# Mutational analysis of a nanobody designed against a NUDIX hydrolase

The target was a NUDIX hydrolase, from a family of enzymes that cleave nucleoside diphosphate derivatives.

Target sequence: MTIEVPRAHQIFVNARAILWREGDNGIEYVVQVRNRPGQRQSLEFPGGTVEIHESLLTALRREVREETGLEVVEIEGRSVEHSGMESTVECLEPFAVYQTTRGFNGMGVYFRCRAEGILLAEGDGTRAIRWMPVAELAVRSSDDPDQFNAITAAVLNLMRQKELL

Starting nanobody: QVQLVETGGGLVQPGGSLKLSCAASGSGFGIYYMGWYRQAPGKQRELVATMAPDGSIYSEDSVKGRFTISRDNAKNTVYLQMNSLKPEDTAVYYCNADHVFSATKNYWGQGTQVTVSS

The two are predicted to dock like this:
Amino acid sequence: MTIEVPRAHQIFVNARAILWREGDNGIEYVVQVRNRPGQRQSLEFPGGTVEIHESLLTALRREVREETGLEVVEIEGRSVEHSGMESTVECLEPFAVYQTTRGFNGMGVYFRCRAEGILLAEGDGTRAIRWMPVAELAVRSSDDPDQFNAITAAVLNLMRQKELL
Amino acid sequence: QVQLVETGGGLVQPGGSLKLSCAASGSGFGIYYMGWYRQAPGKQRELVATMAPDGSIYSEDSVKGRFTISRDNAKNTVYLQMNSLKPEDTAVYYCNADHVFSATKNYWGQGTQVTVSS
């Protein structure tokens, strides 16, 4: 592309999954470690940017499959779809909506989800993913929140207020 | 969803300079780390320099002071100015775009050869 895209009109919308399960030793969450050369290591929940004409729930299922290898089987919250003459619209009850108010120009939607399957094996050392026990996640988020990116740290604070950690 | 095309490689004598260009197509460059990597024969690909979306720069110690990453927002192009080239800089140089929000969206160009030899 040889033209400049105006930055003031770009808001990147993301769908993110709080994937949870009941394990033998309590609740576990899928956590992704991003570990790129020249970047600060960060812990994150799976997710990513909604594509053009892609619904939020479609993006959520796609990102979970792409990043974790799991298939979403249950999404908490109601959803309603309406097809009108000019558009098809989803109205959703997510777990949380976030917005960055400094730095990147983005927003996103967290859904609490259940999924089935086996986590992808990642071997190149720049990314890892695992089921993390809630006890470990709670300690990490309280004792060293800077190991998470800001978006993840924010939703972890909300989860703590809701006694999910 | 992003295509990256590198140009500017070639043969140069020790002590010389080259400027690599990476033209990016697609939208949303405000959310990518843009970077240069290199791979010498028989070696693993290694980071050379990266630029965060906010413009902050990281460069490996082996190239600090000699290589400078920069960008031209009007052209969606990232550059690597390479000065004081040494034979050990000989490698294929790759442009990289690493999406801030989607950890699996990590794109690479096809590479451009740089050869430093008398």

The target site comprised a largely nonpolar patch (Phe12, Asn14, Phe104, Ile151), a basic stretch from Arg34 to Gln39, and a helix bearing Glu63, Glu66 and Glu67. The binder approached all three through CDR3, supported by CDR1, CDR2 and the framework. Residues are numbered sequentially along each chain, not by an antibody scheme. All structures and effects on binding were computed, and are plausible estimates rather than measurements.

Each mutant was compared with its parent, the best design up to that point.

## A103W and T104Q

The complex bearing A103W and T104Q was predicted to be looser than the starting one. Binder Ala103 had made backbone hydrogen bonds to target Arg36 and Glu67, while Thr104 lay against target Glu67 and Arg127. The mutant could not be placed reliably, perhaps because tryptophan was too bulky here, although neither mutation was tested alone.

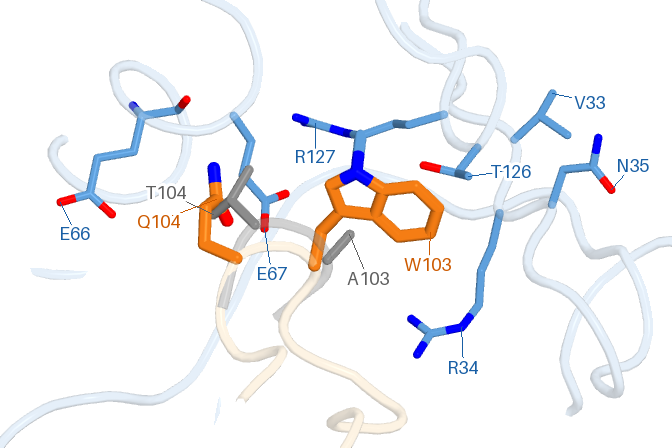
A103W and T104Q near target Arg34, Glu67 and Arg127, with old side chains gray, new ones orange and target residues blue. These views use one predicted model apiece and draw its polar contacts as dashes; the discussion ignores those that don't recur across predictions.

## G30L and T104S

When modeled, G30L with T104S appeared to enhance binding, and this mutant became the parent. Binder Ser104 gave up target Arg127 but stayed against Glu67 and added a backbone hydrogen bond to it. Leu30, in CDR1, only grazed target Gln10. The smaller serine may have let the loop settle against the helix, but the credit could not be divided.

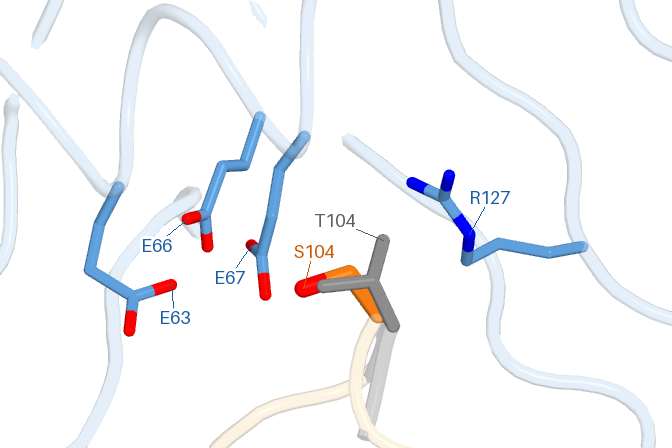
T104S beside target Glu63, Glu66, Glu67 and Arg127.

## Y33R and Y58N

Relative to the parent, Y33R and Y58N lowered predicted affinity. The tyrosines, in CDR1 and CDR2, had rested on target Gln39 and Gly38 respectively. Arg33 merely brushed target Phe104, and Asn58 found no lasting partner. Besides forfeiting packing, the pair brought positive charge toward an already basic region, which was probably unfavorable.

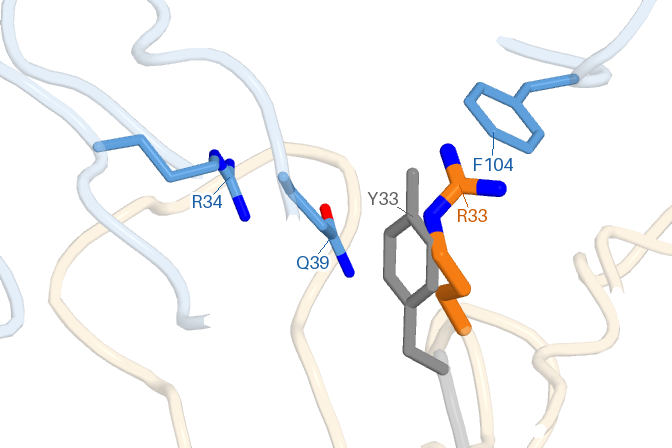
Y33R with target Arg34, Gln39 and Phe104.

## Y58A and D98L

According to the model, Y58A with D98L likely diminished binding. Asp98, in CDR3, had formed salt bridges with target Arg34 and Arg36 and a hydrogen bond with Gln39, none of which leucine could supply. The lost charge pairing was the likelier cause, although binder Ala58 also kept only marginal contact with target Gly38.

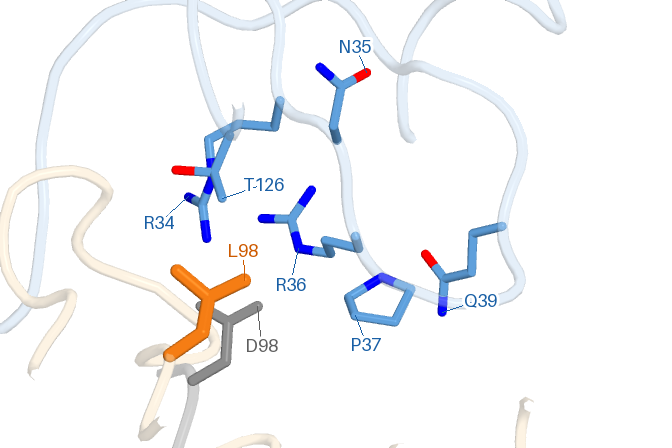
D98L among target Arg34, Arg36, Pro37 and Gln39.

## G28W and Y33Q

Weaker binding was computed for G28W with Y33Q. In CDR1, Trp28 lay against target Phe12, which glycine had scarcely reached, and Gln33 replaced the tyrosine's packing with a hydrogen bond to target Gln39. However, binder Asp98 lost its own bond to Gln39 and its packing against Arg36, losses that may have outweighed the gains.

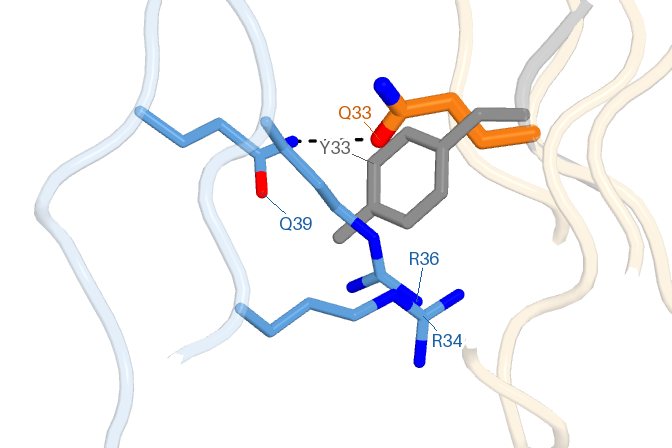
Y33Q near target Arg34, Arg36 and Gln39.

## G28N and P53V

With G28N and P53V, the modeled complex was likely looser than the parent's. Both added contacts, Asn28 with target Phe12 and Val53, in CDR2, with target Phe104. Yet binder Asp98 suffered the same losses as before, and His99 lost its hydrogen bond to target Thr49. Peripheral packing seemed to come at the expense of CDR3.

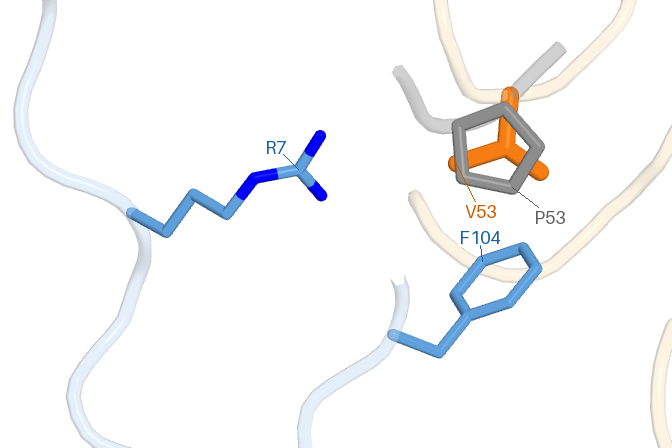
P53V with target Arg7 and Phe104.

## P53L and F101L

The modeled pair P53L and F101L appeared to impair binding. Phe101, in CDR3, had nestled among target Phe12, Asn14, Phe104, Gly106 and Ile151, and leucine no longer reached the last two. Binder Leu53 met target Phe104, but Val100 lost that contact and its backbone bond to target Arg34. An aliphatic side chain may have suited this patch less well than a flat ring.

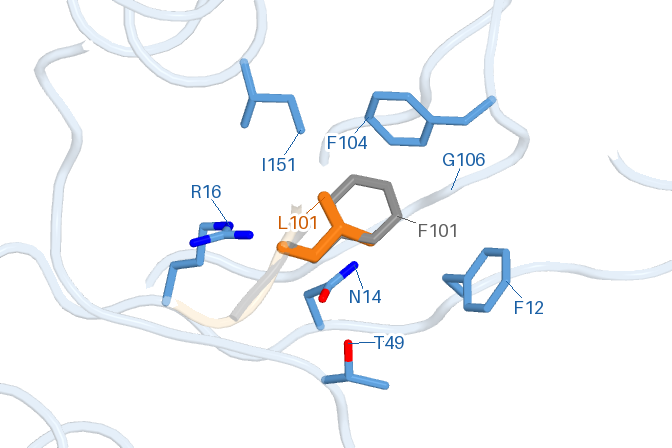
F101L among target Phe12, Asn14, Phe104, Gly106 and Ile151.

## D54Q and F101A

Against the parent, D54Q with F101A reduced the expected affinity. Binder Ala101 kept the backbone hydrogen bond to target Arg16 and touched Gly48, but all of the ring's packing disappeared. A new contact between Gln54, in CDR2, and target Gly103 apparently did not compensate, and binder Tyr33 and Tyr58 also lost their packing.

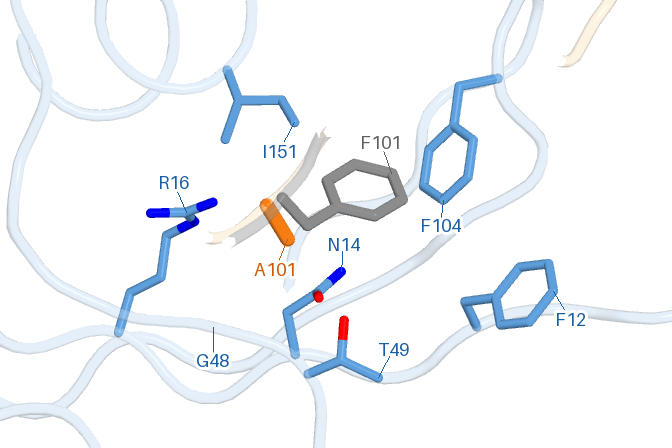
F101A with target Phe12, Arg16, Gly48 and Phe104.

## Y58S and F101Y

The model indicated that Y58S with F101Y likely had little effect on binding, and the parent was retained. Binder Tyr101 held target Phe12, Asn14 and Arg16 but not Phe104, Gly106 or Ile151, and Ser58 only skimmed target Gly38. Keeping an aromatic ring may have limited the cost, as may new contacts from binder Tyr37 to target Pro37 and binder Asp54 to target Phe104.

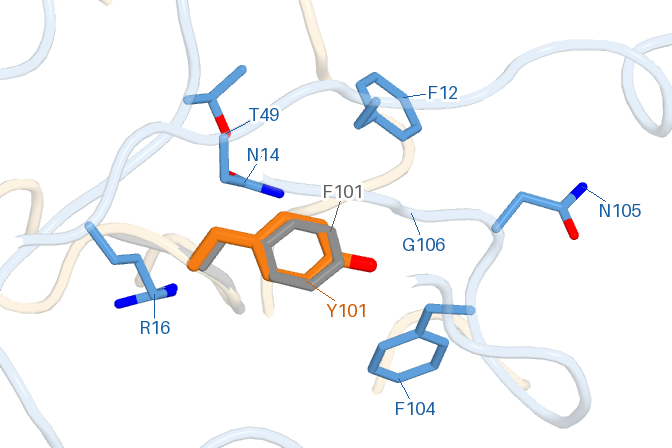
F101Y near target Phe12, Asn14, Arg16 and Phe104.

## I31G and D98L

For I31G with D98L, the computation gave far weaker binding. No dependable arrangement of the complex emerged. The pair removed both the binder's salt bridges to target Arg34 and Arg36 and the CDR1 isoleucine resting on target Phe12. The decline exceeded that of the earlier D98L mutant, suggesting that glycine added a penalty of its own.

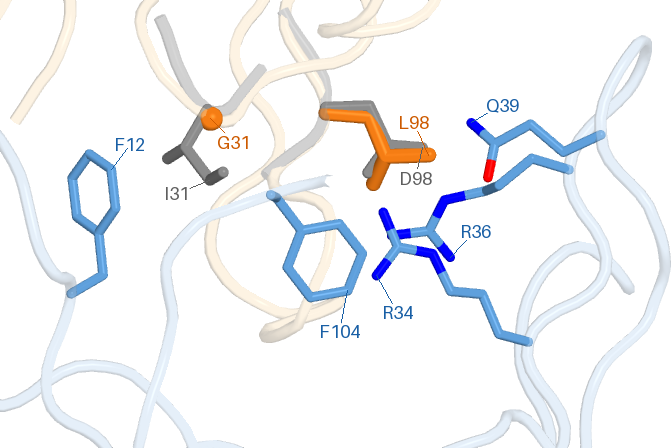
D98L and I31G laid onto the parent's pose, with target Phe12, Arg34, Arg36 and Gln39.

## P53V and K105D

The complex carrying P53V and K105D was predicted to be far looser than the parent's, and its geometry was uncertain. Lys105, in CDR3, had formed salt bridges with target Glu63 and Glu66, despite lying near Arg62. Aspartate would probably be repelled by these glutamates. Because the earlier P53V mutant had fared less badly, the charge reversal was the stronger suspect.

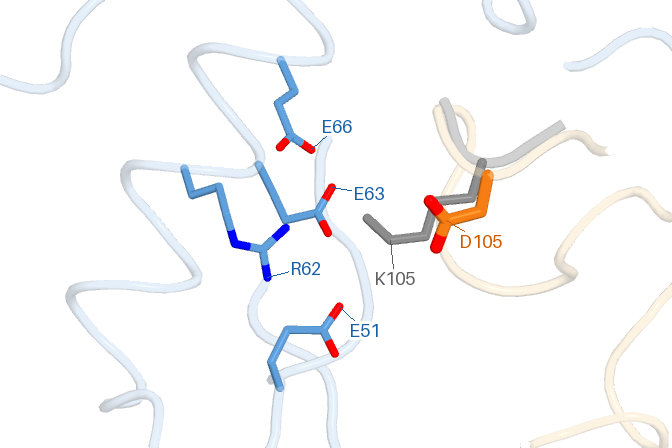
K105D beside target Glu51, Arg62, Glu63 and Glu66.

## H99N and A103I

Modeled together, H99N and A103I appeared to enhance binding, and both were carried forward. Binder Ile103 preserved alanine's backbone bonds while adding packing against target Gln32, Arg34, Glu67 and Arg127, presumably along the aliphatic parts of their side chains. It seemed to fill a space that tryptophan may have overfilled. Binder Asn99 kept the backbone bond to target Arg34 but lost the bond to Thr49, and its separate effect was unknown.

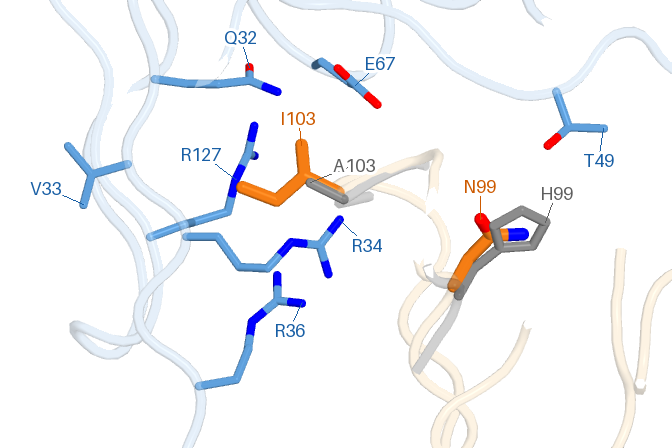
A103I and H99N with target Gln32, Arg34, Thr49, Glu67 and Arg127.

## Y58E and F101W

With the new parent as baseline, Y58E and F101W raised predicted affinity, and this mutant replaced it. Binder Trp101 left target Phe12 but retained Asn14, Arg16, Phe104 and Ile151, reached Thr100, Asn105 and Gly106, and hydrogen-bonded to the Asn105 backbone. The indole's broader face and NH donor plausibly explained this. Binder Tyr33, Ala52 and Asp54 also closed around target Phe104. Glu58 lay on target Gly38 as tyrosine had, and its charge may have suited the basic stretch.

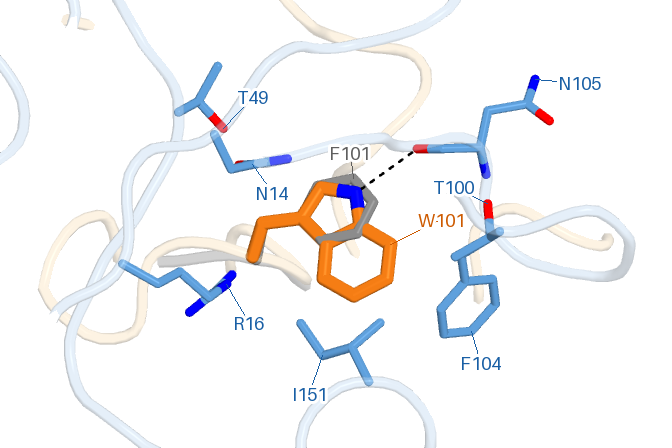
F101W among target Asn14, Thr100, Phe104, Asn105 and Ile151.

## I31A and N106D

By the model's account, I31A with N106D likely diminished binding greatly. Binder Ala31 still met target Phe12, whereas Asp106, in CDR3, largely withdrew from target Arg36 despite their opposite charges. Binder Trp101 lost target Thr100 and its bond to Asn105, and Lys105 lost its salt bridge to target Glu63. The mutated residues' own contacts did not explain so large a decline, which may have reflected a shift of CDR3.

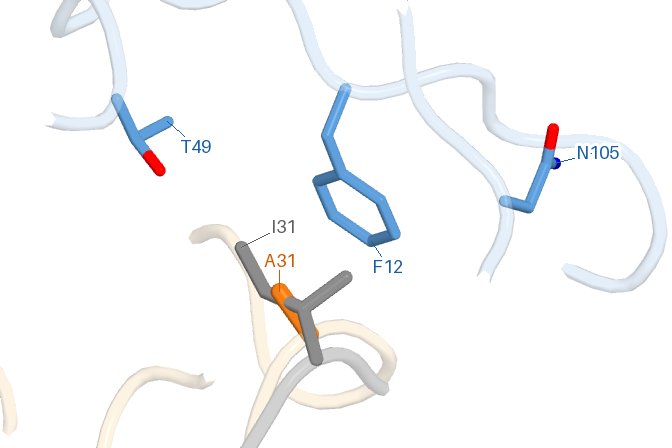
I31A with target Phe12, Thr49 and Asn105.

## D98W and N106D

Far weaker binding was computed for D98W with N106D, and the binder could not be positioned with confidence. A bulky neutral ring replaced the carboxylate paired with target Arg34 and Arg36, and the new aspartate, in place of an asparagine lying against Arg36, apparently could not substitute.

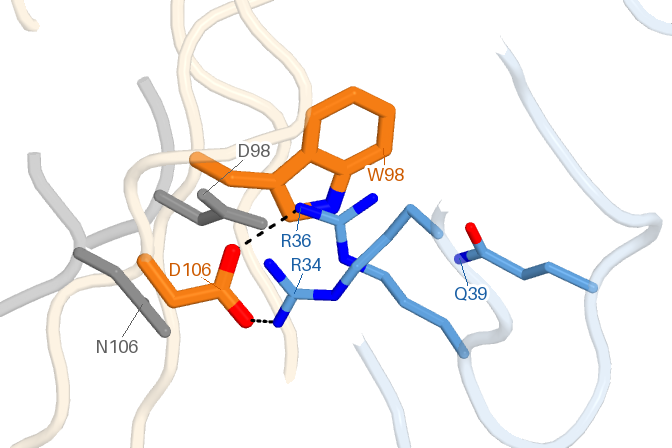
D98W and N106D near target Arg34, Arg36 and Gln39.

## The final design and the preferences of the site

The best design combined G30L, Y58E, H99N, F101W, A103I and T104S. It was predicted to bind far better than the starting nanobody, with an interface modeled at moderate confidence.

Final sequence: QVQLVETGGGLVQPGGSLKLSCAASGSGFLIYYMGWYRQAPGKQRELVATMAPDGSIESEDSVKGRFTISRDNAKNTVYLQMNSLKPEDTAVYYCNADNVWSISKNYWGQGTQVTVSS

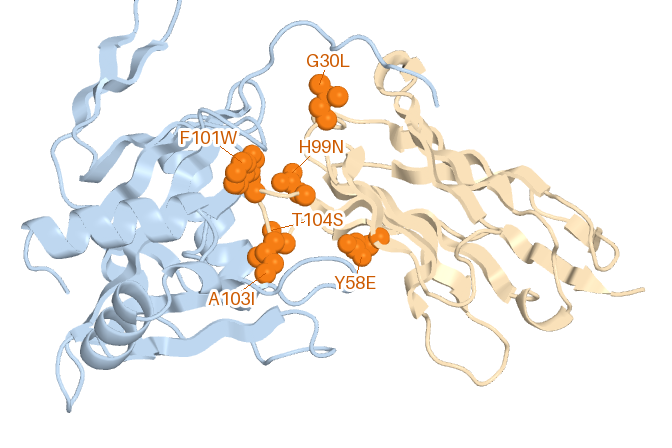
The final complex, with the target pale blue, the binder pale orange and side chains differing from the start as orange spheres.

Because mutations came in pairs, preferences at single positions remained inferences. The predictions favored an interface carried by CDR3, with binder Asp98 facing the target's arginines and Lys105 facing its glutamates. Between these, they favored a large aromatic at 101, preferably tryptophan, a medium branched hydrophobe at 103 and a small residue at 104, with the loop's backbone bonds to target Arg16, Arg34, Arg36 and Glu67 intact. They also favored keeping binder Ile31, Tyr33 and Asn106, while position 58 did not require tyrosine. They disfavored removing or reversing the two CDR3 charges, losing the ring at 101, enlarging 103 and 104 together, and adding peripheral contacts at 28, 53 or 54 at the cost of central ones.